# Side-chain recognition between a minibinder and cytochrome b562

The target is cytochrome b562 from Acinetobacter.

Target sequence: MKTVWFSALFLSCFGLSHLATAATLHDNMVTIATAYADFNKSTNANDASSALTKMRMAALDSKTSKPNKLKNQPDNSAPVKDYQAGLDQLVAEIDKTSGLVKANQLAQAKVEGKNLLNIRNENHKRFK

Starting binder sequence: SAALELLIAIYMLFYMLRDFFLDEEGGGDEEEEEMFERIMDEMEKMMEEAIREEEEEELRRRQ

Co-folded model of the target and the binder:
């Protein structure tokens, strides 16, 4: 069981598929990490946008909860505001990246550089 | 690049939450603590590789 958790860190649900009774903050954080891995491995705009959408949904869902350490803090306290701001910043970065994916797809289709595409594919394998 | 900025944002969020996971789980669950630390290590590796790739791209552009 423990080995399955480690070996599945970025390739599958981290063994967390059995936790899906309701999305907890932990589940949402795992989803963000796995969606980033999916985005990083993607080779086309549709797959990249799908991964970013999953990431965005998990980030927004995380805003509806507090970490247990912060549950005794008022919603307007500085630590809770910092937590919310971090999620807001992540969503903003996701939206920025989604726009660039759409623009980059058009630019890549026009440039059709075979050697450039091969170099990019080789570099993507190195990020495993 | 946008991918690196996204990864940094995710890392900073998880870093902020690290105390939450350790305080709740540091009371007894070493397995989940190890999993969280491994996720953080993987993200650090990905950031190092992305930074290195950007530096290599900039060197190519100077040609």
């Amino acid at each position: 069981m423990k080995t399955v958790w480690f070996s599945a860190l970025f390739l599958s649900c981290f063994g967390l598929s059995h936790l899906a009774t309701a999305a907890t903050l932990h589940d949402n954080m795992v989803t963000i990490a796995t969606a980033y891995a999916d985005f990083n491995k993607s080779t086309n705009a549709n797959d990249a946008s799908s991964a970013l959408t999953k990431m965005r949904m998990a980030a927004l869902d995380s805003k509806t909860s507090k970490p247990n350490k912060l549950k005794n803090q008022p919603d307007n306290s500085a630590p809770v505001k910092d937590y919310q701001a971090g999620l807001d910043q992540l969503v903003a970065e996701i939206d920025k990246t989604s726009g660039l994916v759409k623009a980059n797809q058009l630019a890549q289709a026009k440039v059709e550089g075979k050697n450039l595409l091969n170099i990019r594919n080789e570099n993507h394998k190195r990020f495993k | 690049s946008a991918a690196l900025e996204l990864l940094i944002a995710i890392y900073m969020l998880f870093y902020m939450l690290r105390d939450f996971f350790l305080d709740e789980e540091g009371g007894g669950d070493e397995e989940e603590e190890e999993m969280f630390e491994r996720i953080m290590d993987e993200m650090e590796k990905m950031m190092e590789e992305a930074i290195r790739e950007e530096e290599e791209e900039e060197l190519r552009r100077r040609q």

Every structure and binding effect described here is predicted by computation, not measured.

## The second helix and the edges of the first

The first mutant, M40R, underperforms the starting design in silico. Binder M40, in helix 2, has no steady target contact, yet with arginine there the complex cannot be modelled confidently. The new charge may disturb the binder's own packing. The starting design remains the running best.

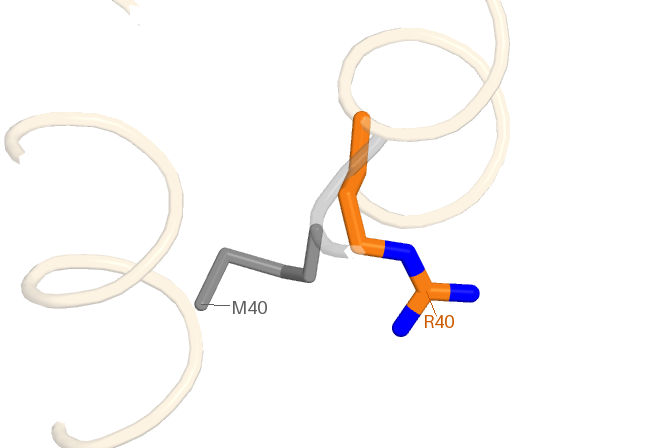
M40R has no target residue near enough to draw; in close-ups, the old side chain is gray, the new one orange and target residues blue. These views use one predicted model apiece and draw its polar contacts as dashes; only those that persist from model to model count as bonds in the text.

E5D, in helix 1, leaves predicted affinity about the same. Like glutamate, the shorter aspartate forms a salt bridge with target K96 while lying near the like charge of target E93. The pose shifts and binder I39 meets target V30, without evident benefit, so E5 stays.

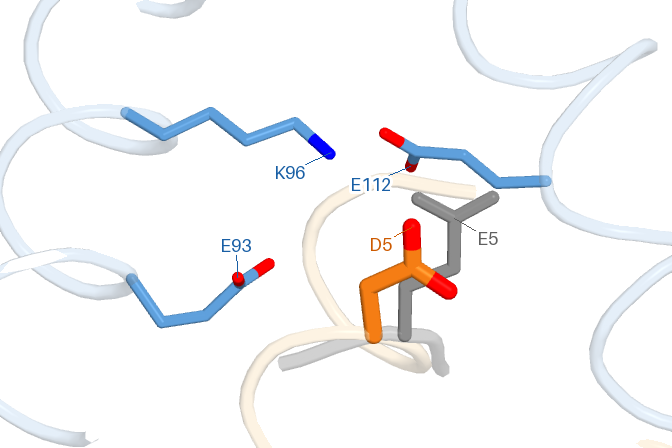
E5D with target E93, K96 and E112, the old binder laid onto the new pose.

Together, the helix 1 mutations A9T, F14V and D19Y lower predicted affinity and are discarded. Beforehand, binder A9 rests against target L90 and E93, F14 covers target M29, I32 and A33, and D19 grazes target K69. The mutant has no reliable pose. Removing an aromatic ring from a hydrophobic patch is a plausible cause, but none of the mutations is tested alone.

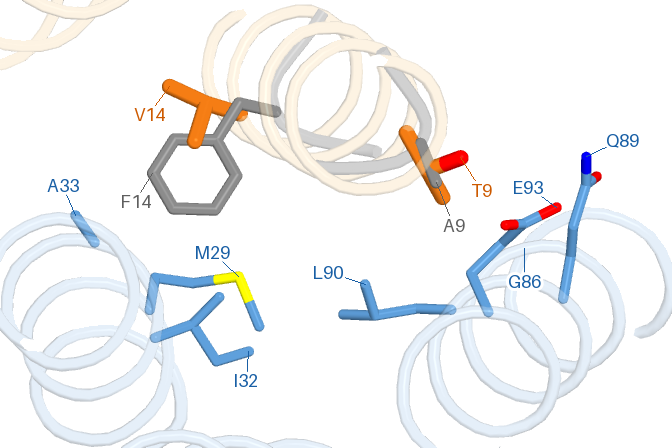
A9T and F14V laid onto the earlier pose, with target residues including M29, I32, L90 and E93.

## Around target L90 and M29

With L13A, E25N and A50M, predicted affinity is far higher. In helix 1, binder L13 lies against target L87, whereas A13 meets target L90. Loop residue N25 and helix 2 residue M50 brush target H26 and Y36 respectively, where their predecessors make no steady contact.

The pose also shifts, adding contacts from binder M16 to target G86, L17 to target L25, and F20 to target Y83. A smaller residue at position 13 may let helix 1 settle more snugly, although its contribution is not isolated. All three mutations enter the running best.

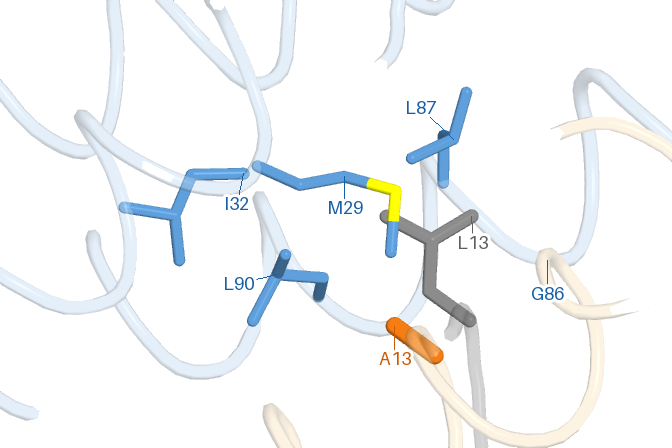
L13A with target M29, I32, G86, L87 and L90.

R18V, in helix 1, underperforms by a wide margin in silico and is dropped. Binder R18 has no steady target partner, while valine reaches target M29. In the shifted pose, binder F21 gains target L25 and F36 gains target H26, but F14 loses target I32. The added hydrophobic contacts may come at the price of a less favorable seating of the helix.

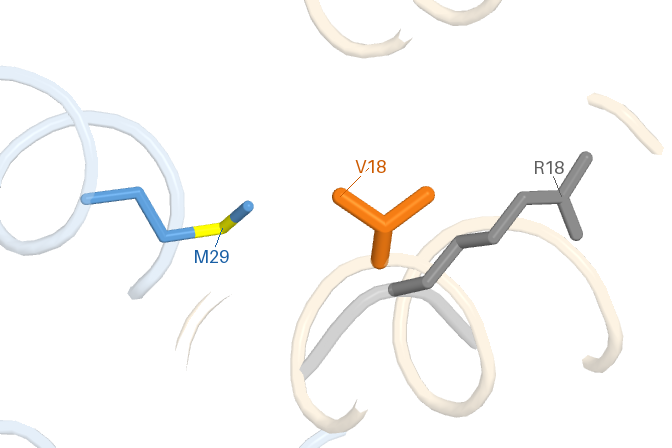
R18V beside target M29, the old binder laid onto the new pose.

M35W, in helix 2, outperforms the running best in silico. Methionine only skims target H26, whereas tryptophan lies against target H26, M29 and V30. Its broad indole ring probably covers a largely nonpolar patch that the slimmer side chain leaves open. W35 is carried forward.

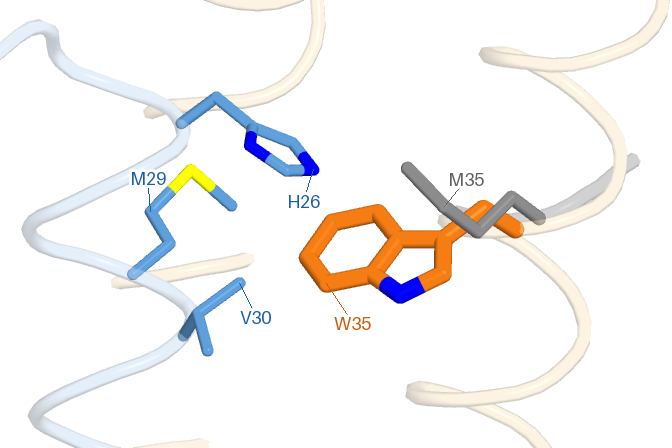
M35W with target H26, M29 and V30.

## Around target K69

Predicted affinity is far lower with F20A. Near the end of helix 1, binder F20 contacts target P67, K69, L70 and Y83, of which alanine keeps only P67 and Y83. Binder L6 also loses target T97, and M16 loses target Y83. The ring seems both to fill this site and to steady the rest of the helix, and it is retained.

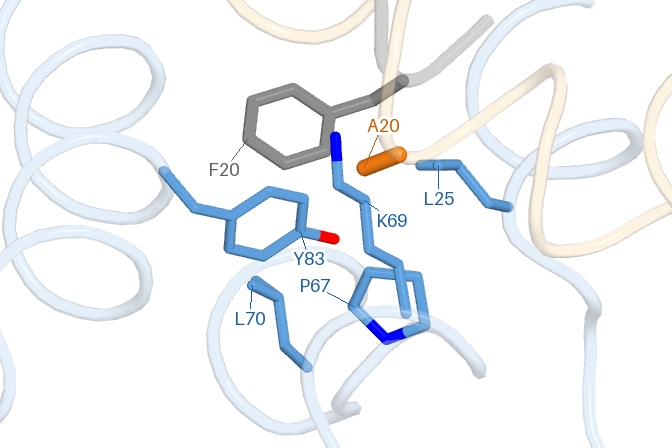
F20A with target L25, P67, K69, L70 and Y83.

One helical turn along, D23L underperforms in silico and is set aside. Both side chains lie against target K69, so the contacts alone do not explain the loss. Aspartate does form a salt bridge with this lysine in the starting design, which suggests that its negative charge suits the site.

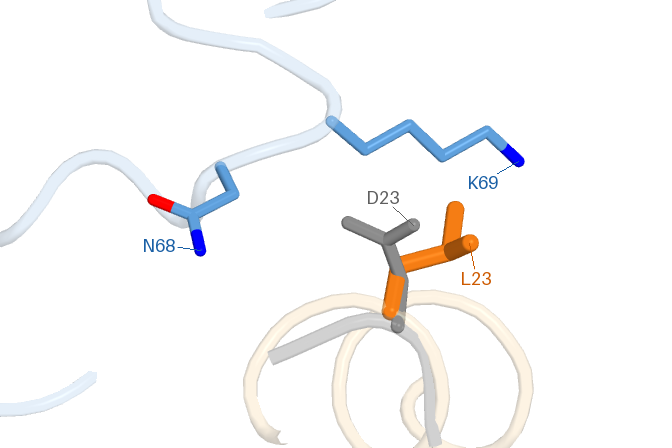
D23L beside target N68 and K69.

## Around target Y36, M55 and E93

The mutant combining L6E, D19N and D23L has much lower predicted affinity and is not kept. In the running best, binder L6 nestles among target Y36, F39, M55, E93, I94 and T97, while D19 grazes target K69 and D23 rests on it. The mutant cannot be placed with confidence. Since D23L alone preserves a pose, a likely further cost is putting glutamate in a mostly hydrophobic pocket beside acidic E93, though D19N may contribute.

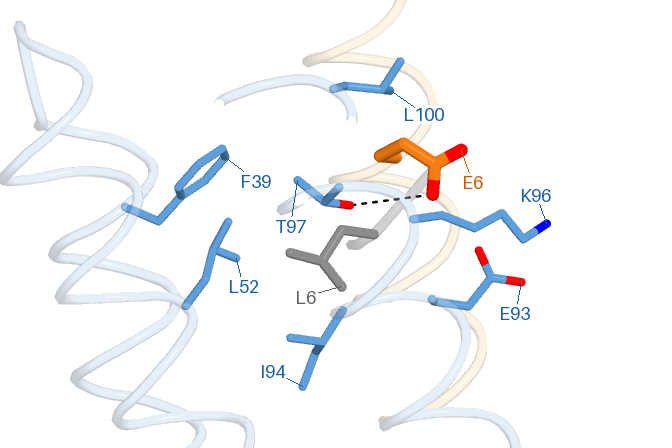
L6E with target residues including F39, L52, E93, I94 and T97.

E5R, I10V and D29S together perform about as well as the running best in silico. Binder R5 forms a salt bridge with target E93 in place of the one to K96. V10 keeps target I32 but gives up isoleucine's contacts with target Y36 and M55, and binder L6 loses target T97. Binder loop position 29 has no steady contact either way. Better charge pairing may offset poorer packing; none of the mutations is adopted.

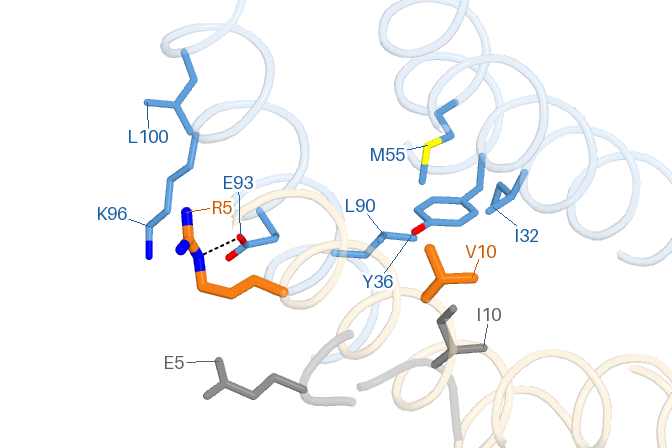
I10V and E5R with target residues including I32, Y36, M55, E93 and K96.

I10Y lowers predicted affinity sharply. Binder I10 fits against target I32, Y36 and M55, and with tyrosine no dependable pose emerges. The larger ring and its polar hydroxyl probably cannot be accommodated there. Isoleucine stays.

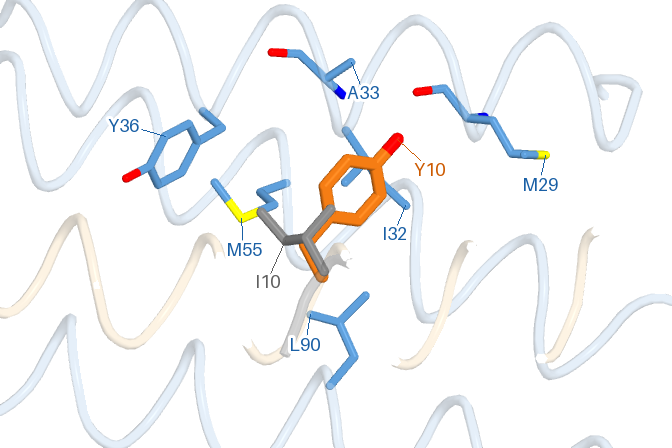
I10Y laid onto the earlier pose, with target M29, I32, A33, Y36, M55 and L90.

## The periphery of helix 2

E58A makes little difference to predicted affinity and is not retained. Near the binder's C-terminus, neither glutamate nor alanine steadily touches the target, so this charge appears dispensable.

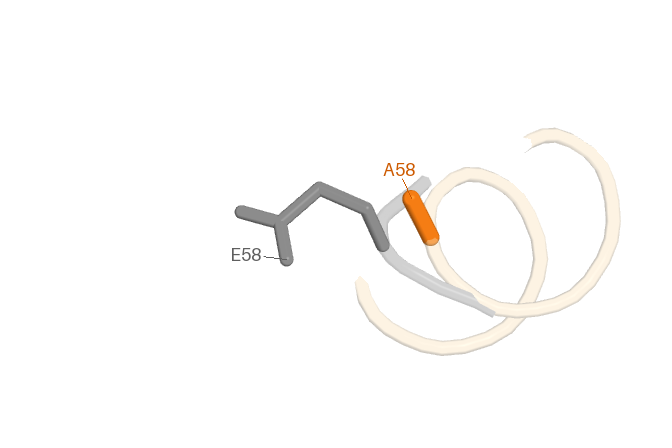
E58A, with no target residue near enough to draw.

The charge reversal K45E is roughly level with the running best in silico. Neither residue holds a target contact, and a new one between binder I39 and target L9 brings no clear gain. K45 remains.

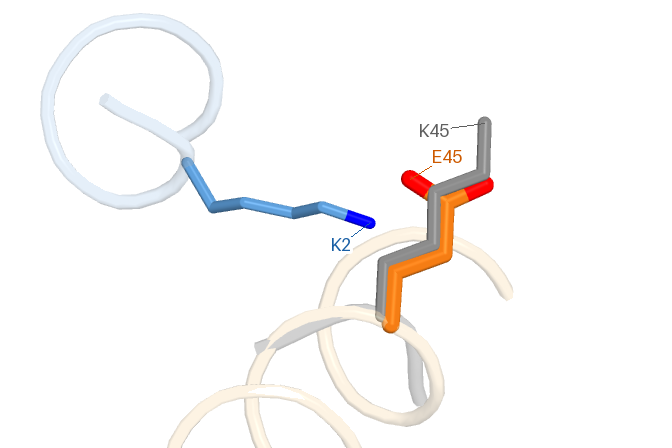
K45E with target K2, the old binder laid onto the new pose.

## The first turns of helix 1

With A2K, E5R and A9R, predicted affinity is essentially unchanged. Binder A2 skims target T97 and L100, while the longer lysine lies against both and reaches target F39. R5 pairs with target E93 but sits near target K96, exchanging one like-charge neighbor for another. R9, like alanine, contacts target E93.

Elsewhere, binder W35, I39 and M43 gain target S12, L9 and W5 respectively, and binder L6 loses target T97. The extra contacts yield no net advantage, and the running best stands.

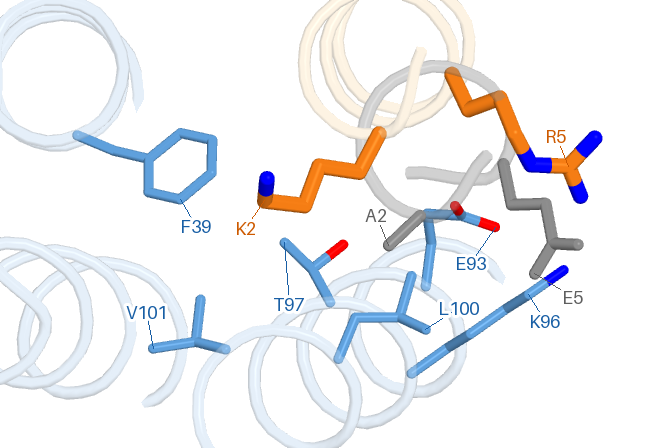
A2K and E5R with target F39, E93, K96, T97, L100 and V101.

L6F underperforms heavily in silico and is rejected. Leucine fits the pocket lined by target Y36, F39, M55, E93, I94 and T97, whereas phenylalanine leaves the binder's placement uncertain. Both are hydrophobic, so the pocket probably selects for size and shape as well.

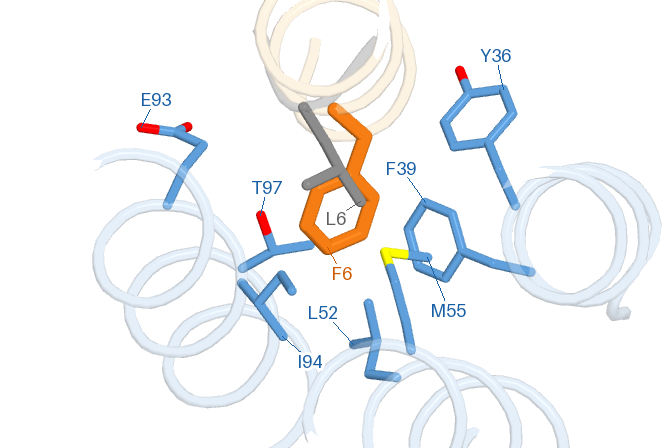
L6F laid onto the earlier pose, with target residues including Y36, F39, M55, I94 and T97.

## Charged positions in mid-helix 2

R38E leaves predicted affinity about where it is. In the running best, binder R38 has no steady target contact, and glutamate merely brushes target L11. Neither charge seems to have a partner on the target, and R38 is kept.

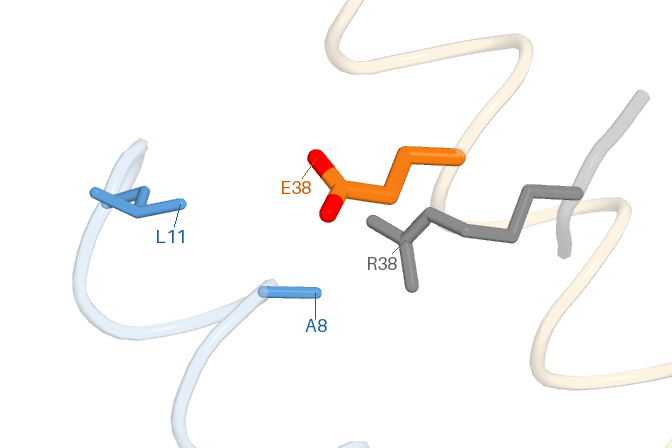
R38E with target A8 and L11.

In silico, D41R is on a par with the running best. Neither aspartate nor arginine engages the target steadily, consistent with a position outside the interface. The mutation is not carried forward.

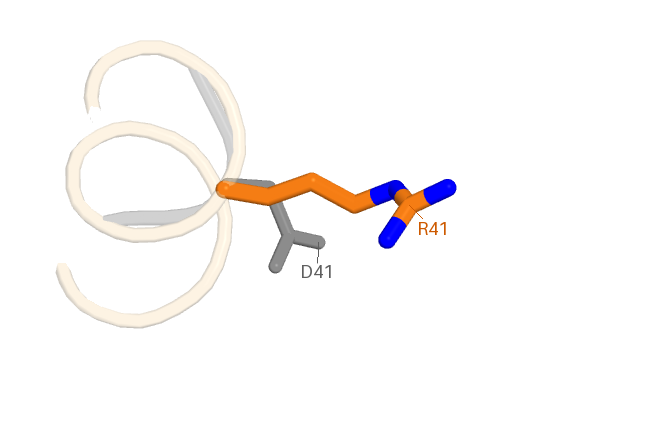
D41R, the old binder laid onto the new pose, with no target residue near enough to draw.

## The whole interface

The best design overall carries L13A, E25N, M35W and A50M. Its predicted affinity is far higher than the starting design's, and its interface is modelled with confidence.

Final binder sequence: SAALELLIAIYMAFYMLRDFFLDENGGGDEEEEEWFERIMDEMEKMMEEMIREEEEEELRRRQ

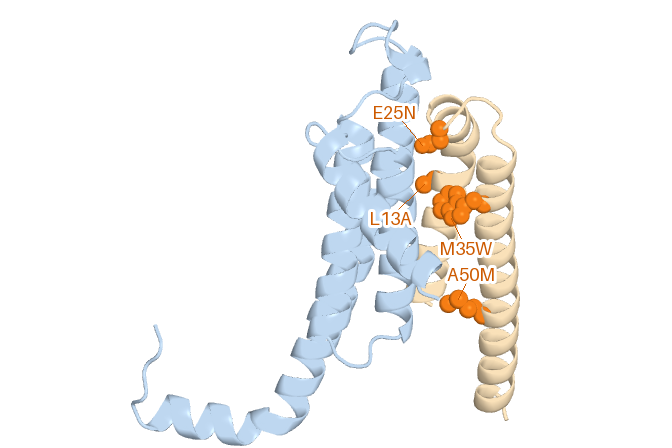
The final complex, with the target pale blue, the binder pale orange and side chains that differ from the start as orange spheres.

The predictions favor a hydrophobic face on binder helix 1 with closely matched side-chain sizes. Position 6 suits leucine, in the pocket around target F39 and I94, and position 10 suits a branched aliphatic residue against target I32. Alanine is favored at 13, though only tested alongside N25 and M50. Binder F14, L17 and F21 gather around target M29.

Large aromatic residues are favored where there appears to be room: binder F20 against target P67, L70 and Y83, and W35 over target H26, M29 and V30. Beside target K69, aspartate is preferred to leucine at binder position 23.

The models argue against bulky rings at binder positions 6 and 10, alanine at 20, valine at 18, arginine at 40 and probably a negative charge at 6. They tolerate, but do not reward, the charge changes tried at 38, 41, 45 and 58.